# Swapping side chains on a nanobody against a tRNA methyltransferase

A glycine set among three leucines marked the site on this tRNA methyltransferase. With no side chain of its own, it left room for a binder to approach the backbone of its strand.

The target, possibly a single domain of the enzyme: MQSIDLRGVTCPTNFVMAKLKLEDIEVGTTVEFLLDDGEPVKNVPRSLKDEGHKLLGLQERDGYYVLTLEKGAE

The starting nanobody: EVQLLESGGGEVQPGGSLRLSCAASGFTFSEDIMSWYRQAPGKQREWVSTIDEDGDIHYAESVKGRFTISRDNAKNTLYLQMSSLRAEDTAVYYCAKWNLSPDVDDSPSLSWGQGTLVTVKP

Modelled complex:
Amino acid sequence: MQSIDLRGVTCPTNFVMAKLKLEDIEVGTTVEFLLDDGEPVKNVPRSLKDEGHKLLGLQERDGYYVLTLEKGAE
Amino acid sequence: EVQLLESGGGEVQPGGSLRLSCAASGFTFSEDIMSWYRQAPGKQREWVSTIDEDGDIHYAESVKGRFTISRDNAKNTLYLQMSSLRAEDTAVYYCAKWNLSPDVDDSPSLSWGQGTLVTVKP
């Protein structure tokens, strides 16, 4: 499972980075994104869902979150 | 106010079945993404399954083929049908609602129920 670390990147740049990374990932593939608390964990999942990806799970860690999603069709 | 109340937990033998329920109130249940999580003793809470507002369903690999998530929007209730239970499925199971609204900065990213204990005896 591919893991993409977006901690330390503010919105909307983190979302743009997530989109670019997902362009190279096959539809149906499960991907993890590491996100900071605050705006990133609230905004990035919503934005990726709006792009057609499937939100699978959100896991709290020490001071950050792991978003698991499935690459959706465009 | 969001309220989630899990029920249906208990003790079962390996290979047994249980059906968990989560009664939801305080929000428009049919419009929200709902998930089940579980937390075994000494471990972090882990994702189990998700059903979205359109009925699309996803499972963690460890439960695929054994667990079935469903929702009844008329009853505001989320379900988890568990079968072929194993000792490693022993955990407190939590119902969760995703909070994706951008207009409430104080809201947690997930709203949680109190949990229901599932014990699979060795």

All structures were modelled, and the effect of each swap was judged by computation rather than measured. Residues are numbered sequentially along each chain, not by an antibody scheme.

At the start, the nanobody's W98, in CDR3, lay across that glycine, target G57, and the leucines around it. Binder Y37, W47 and T50 hydrogen-bonded to the strand's backbone, while E53 and D56 in CDR2 formed salt bridges with target K49 and K54.

## H58S, P102L and V104E

Predicted affinity was higher for this mutant, which became the working design. In CDR2, the small S58 gave up most of the histidine's packing against target K54 and L56. In CDR3, L102 rested on target R46 as the proline had, and E104, like the valine, only grazed target K42.

Elsewhere, binder D52 gained a salt bridge to target K49 and binder N99 a backbone hydrogen bond to target K42, while binder D56 lost its salt bridge. The benefit may therefore have been indirect.

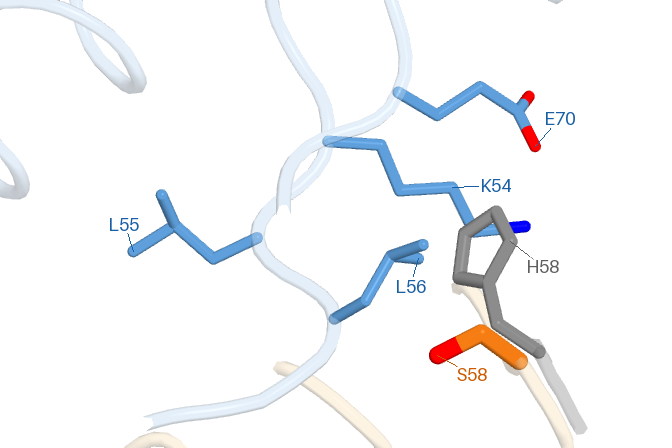
H58S is shown near target K54, L56 and E70, with the old side chain gray, the new one orange and target residues blue. In every panel, a dashed line is a polar contact in that particular model; the description keeps to bonds found in a majority of the models.

## L100E, S101Y and S107D

These CDR3 swaps were predicted to impair binding severely and were dropped. L100 had packed against target R46 and made a backbone hydrogen bond with it, while S101 and S107 had skimmed target K42. The mutant could not be placed reliably, so its contacts were unknown. Adding acids near basic residues had not been enough.

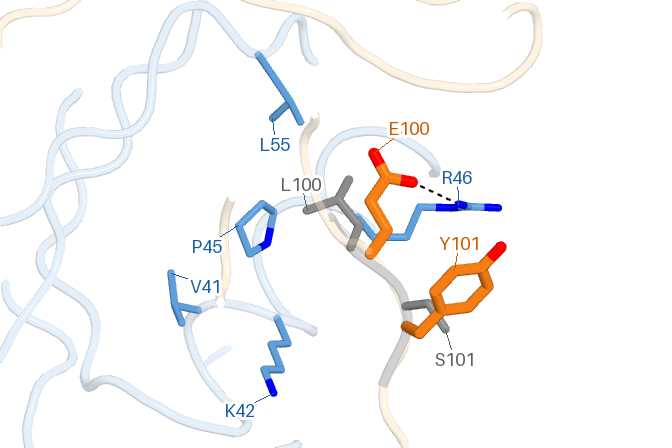
L100E and S101Y appear beside target K42, P45 and R46.

## S101G and L102D

Predicted affinity fell sharply, leaving the working design unchanged. No dependable pose emerged. Glycine may have loosened CDR3 just as the loop lost the leucine that lay against target R46.

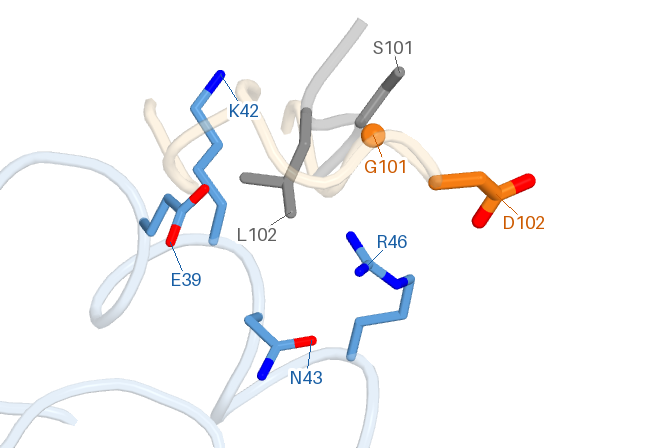
S101G and L102D are laid onto the earlier pose, near target K42 and R46.

## D54N and L100D

This mutant had lower predicted affinity and was set aside. In CDR2, N54 lost the aspartate's faint contact with target K49. D100 gave up the leucine's hold on target R46 and only brushed target K49, perhaps because a short, charged side chain offers little packing surface. The nanobody also shifted, with its S35 replacing its W47 in bonding to the backbone of target L56.

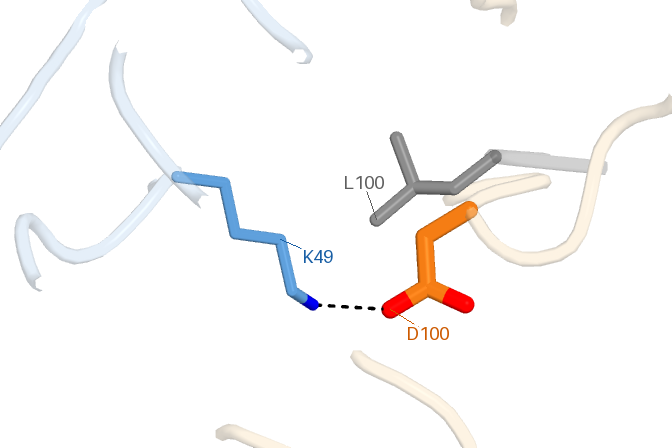
L100D is shown near target K49, with the old binder laid onto the new pose.

## W98A and L102D

A large drop in predicted affinity ruled out this pair. Binder W98 had covered target L55 through L58 as well as L67, and binder L102 had met target R46. The mutant had no trustworthy pose. Alanine cannot replace a broad aromatic ring, a plausible cause, although L102D may have contributed.

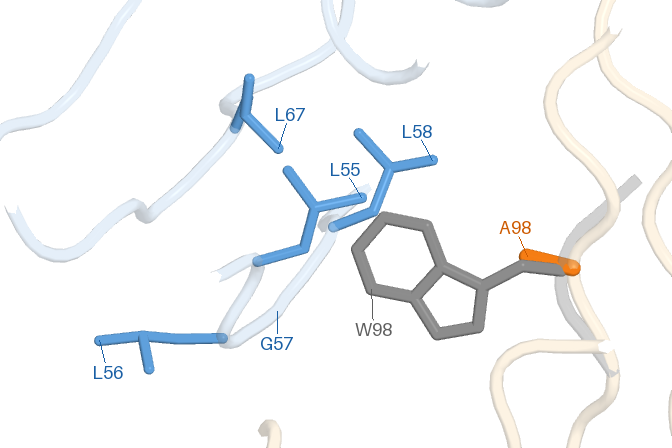
W98A is laid onto the earlier pose, against target L55 through L58 and L67.

## E53D and S101W

The two swaps were predicted to impair binding, and neither was kept. The shorter D53 preserved the salt bridge to target K49, and binder D54 added another. W101 hardly reached target K42 despite its bulk, and binder N99 lost its backbone hydrogen bond to that lysine. An extra salt bridge did not guarantee a gain.

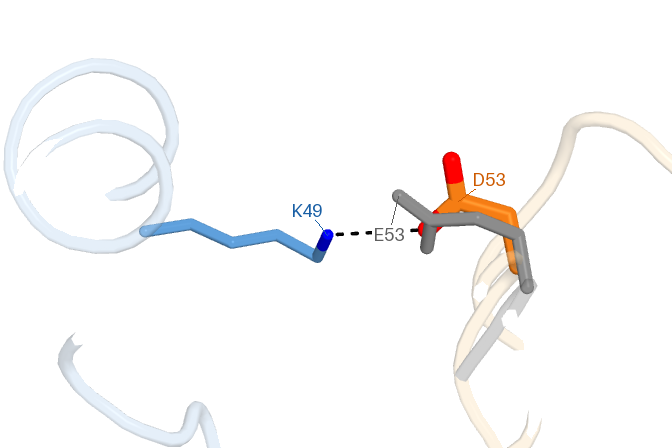
E53D is shown with target K49.

## T50I, L102W and L110V

Predicted affinity was far lower, so the working design stood. T50, in CDR2, had hydrogen-bonded to the backbone of target L56, which an isoleucine side chain cannot do. The CDR3 swaps resized the leucines lying against target R46 and L58. Without a reliable pose, any of the three remained a possible cause.

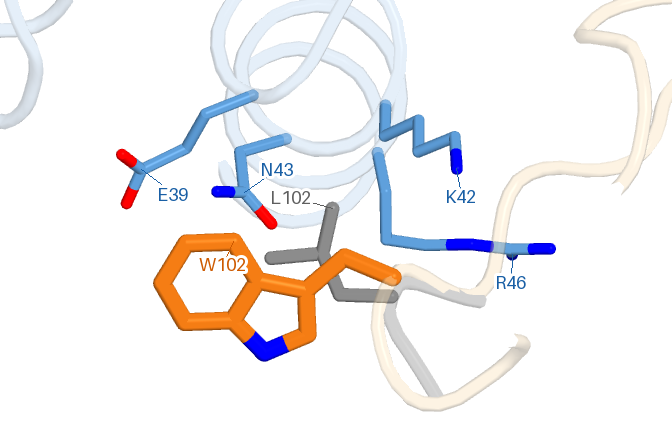
L102W appears near target E39, K42, N43 and R46.

## L100Y and S109F

This mutant was predicted to bind much more weakly and was discarded. In CDR3, L100 had leaned on target R46, and S109 had nestled against target V41 and Y65. The aromatic rings may have been too bulky, but the modelled complex was too uncertain to show it.

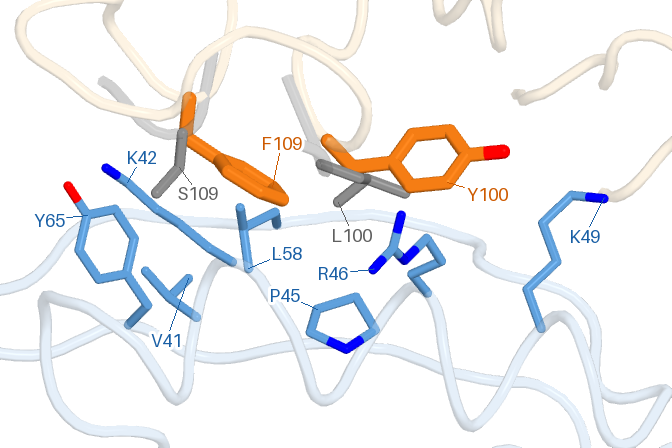
L100Y and S109F are shown with target V41, R46 and Y65.

## I33L and L110S

Predicted affinity rose greatly, and both swaps entered the working design. In CDR1, I33 had packed against target K49, whereas L33 met target L56, a hydrophobic partner. In CDR3, L110 had packed against target L58, whereas S110 hydrogen-bonded to its backbone.

The nanobody settled into a shifted pose. Its S35 gained a bond to the backbone of target L56 as its W47 lost one, and framework Y37 and Q44 packed against target Q59 and R61. A better fit along the strand probably outweighed the lost salt bridge between binder D52 and target K49, though neither swap could be credited alone.

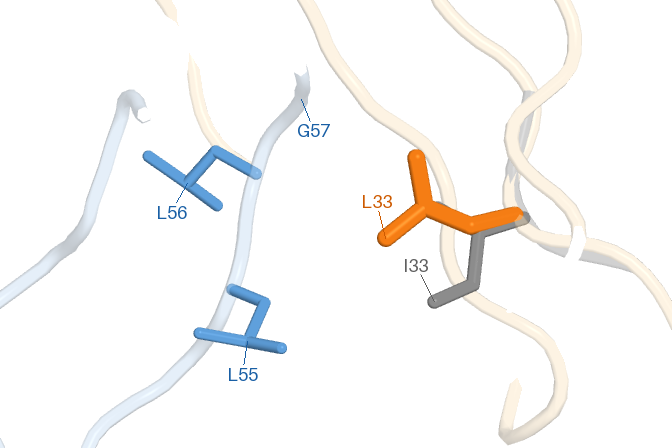
I33L is shown near target L55, L56 and G57, with the old binder laid onto the new pose.

## E53Y and S110F

The pair was predicted to impair binding heavily and went no further. Tyrosine removed the charge that had paired with target K49, and phenylalanine removed the hydroxyl that had bonded to the backbone of target L58. Either loss could have mattered, and no credible pose showed where the rings went.

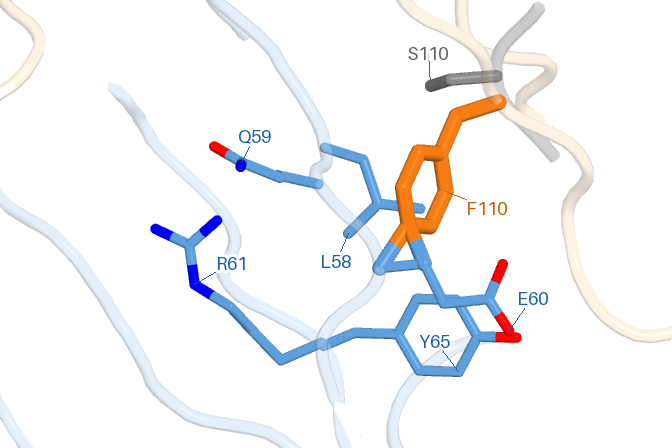
S110F appears beside target L58, Q59 and E60.

## S58H and L102D

With higher predicted affinity, this mutant became the working design. The restored H58 packed against target L56 and hydrogen-bonded to target E70, just as the serine had. Neither leucine nor aspartate at binder position 102 made lasting contact, but binder D52 gained a salt bridge to target K54, a possible source of the gain.

L102D had earlier appeared in two much poorer mutants. Its partner swaps differed then, and the leucine still touched target R46, so the cost of a swap may depend on both its partners and the pose.

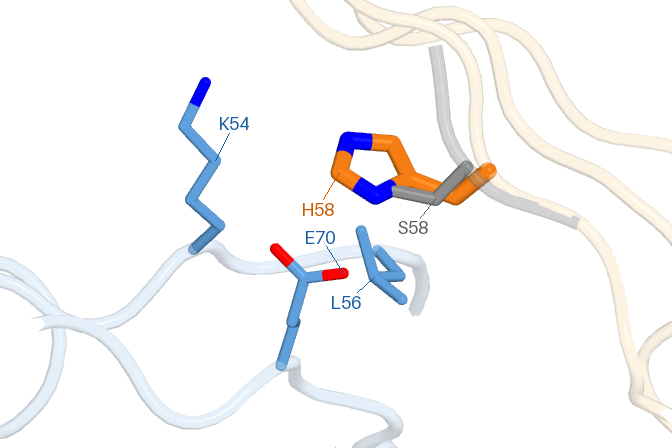
S58H is shown with target K54, L56 and E70.

## W98F and S110L

Predicted affinity dropped steeply, and the swaps were rejected. The smaller F98 still covered target L55 and G57 but no longer packed against target P45, L58 or L67. L110 lay against target L58 without the serine's hydrogen bonds to target L58 and E60. Binder E53 also lost its salt bridge, and new packing elsewhere apparently did not compensate.

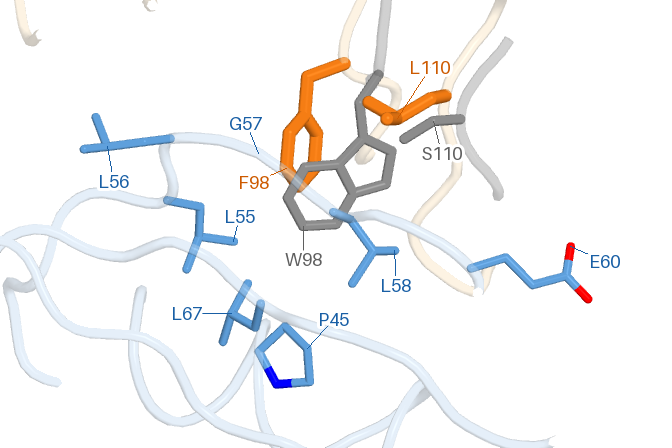
W98F and S110L appear among target P45, L55, G57, L58, E60 and L67.

## S35K and P108I

Much lower predicted affinity kept this mutant out of the working design. S35, in CDR1, had bonded to the backbone of target L56, where a long, charged lysine may not have fitted. P108 had packed against target V41 and K42 and perhaps stiffened CDR3. Neither idea could be checked, because the mutant's placement was uncertain.

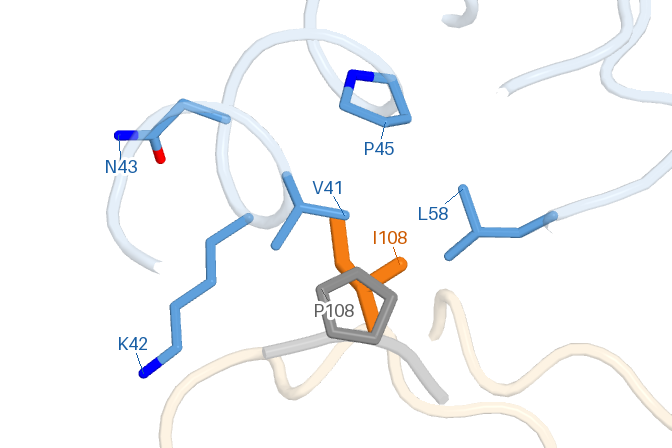
P108I is shown near target V41, K42 and P45.

## W98A and S110N

These swaps were predicted to weaken binding greatly and were not carried forward. A98 held none of the tryptophan's contacts. N110 kept the bond to the backbone of target L58 but lost the one to target E60. Binder Y37, E53 and L100 also lost contacts, suggesting that the disturbance spread across the interface.

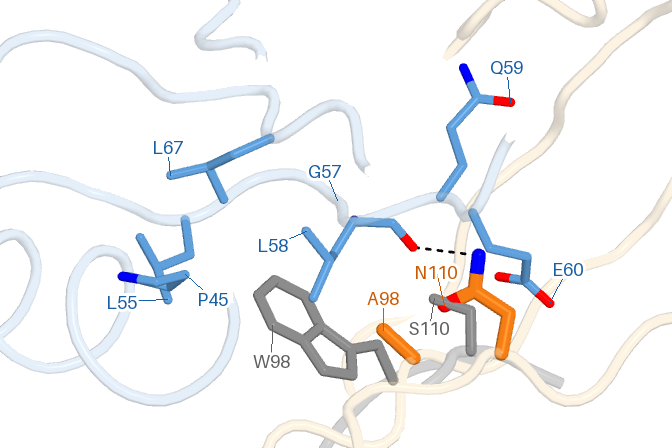
W98A and S110N are shown with target G57, L58, E60 and L67.

## L33P, D54A and D105E

Predicted affinity was lower, and the working design was retained. P33 lost the leucine's packing against target L56, while binder position 54 stayed out of steady contact. In CDR3, E105 turned a glancing touch on target K42 into a backbone hydrogen bond. However, binder E53 and D56 lost their salt bridges, and the combined losses probably outweighed the gains.

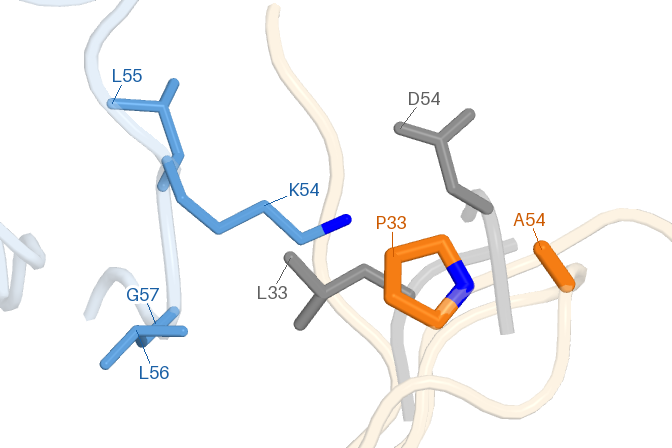
L33P and D54A appear with target K54 through G57.

## H58S and S110N

This mutant was predicted to impair binding substantially and was dropped. S58 kept the histidine's contacts with target L56 and E70. N110 again bonded to target L58 but not E60, and framework R45 lost hydrogen bonds to target Q59 and R61. The larger asparagine may have disturbed that end of the strand, though these modest changes only partly explained so large a fall.

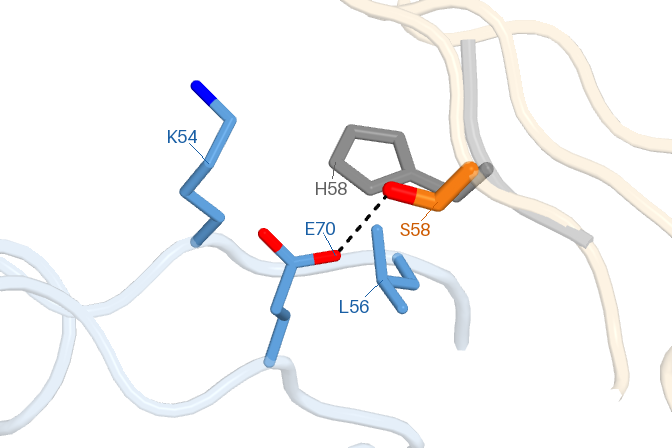
H58S is shown beside target K54, L56 and E70.

## The resulting design

The best design was the working design left by S58H and L102D. It differed from the start by I33L, P102D, V104E and L110S, with far higher predicted affinity and a confidently modelled interface.

Its sequence: EVQLLESGGGEVQPGGSLRLSCAASGFTFSEDLMSWYRQAPGKQREWVSTIDEDGDIHYAESVKGRFTISRDNAKNTLYLQMSSLRAEDTAVYYCAKWNLSDDEDDSPSSSWGQGTLVTVKP

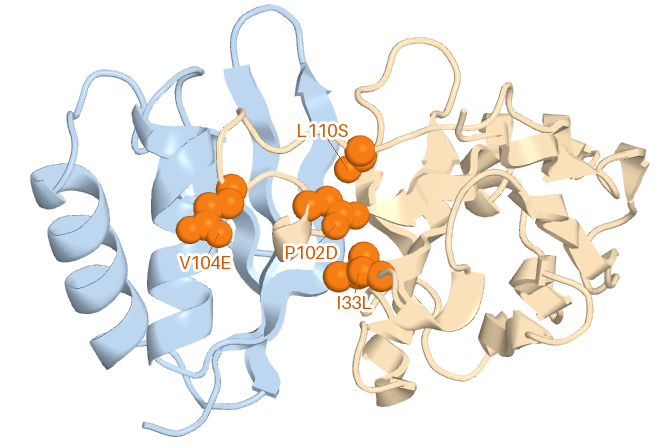
The whole complex is shown with the target pale blue, the binder pale orange and side chains that differ from the start as orange spheres.

## What this target wants from a binder

The predictions favored a binder that covered the strand around target G57 and hydrogen-bonded to its backbone. On the nanobody, that meant a broad tryptophan at 98, a leucine at 33 against target L56, and hydroxyls from S35, Y37, T50 and S110. Around this core, the binder's acidic D52, E53 and D56 paired with target K49 and K54, while its nonpolar L100 and P108 rested on the target helix.

The predictions disfavored mutants that shrank binder W98, enlarged S35 or S110, put proline at 33, or made L100 acidic or aromatic. Because every swap was tested alongside others, the best-supported advice came from repeated patterns: keep the large ring at 98, the leucine at 100 and the small, hydrogen-bonding serine at 110.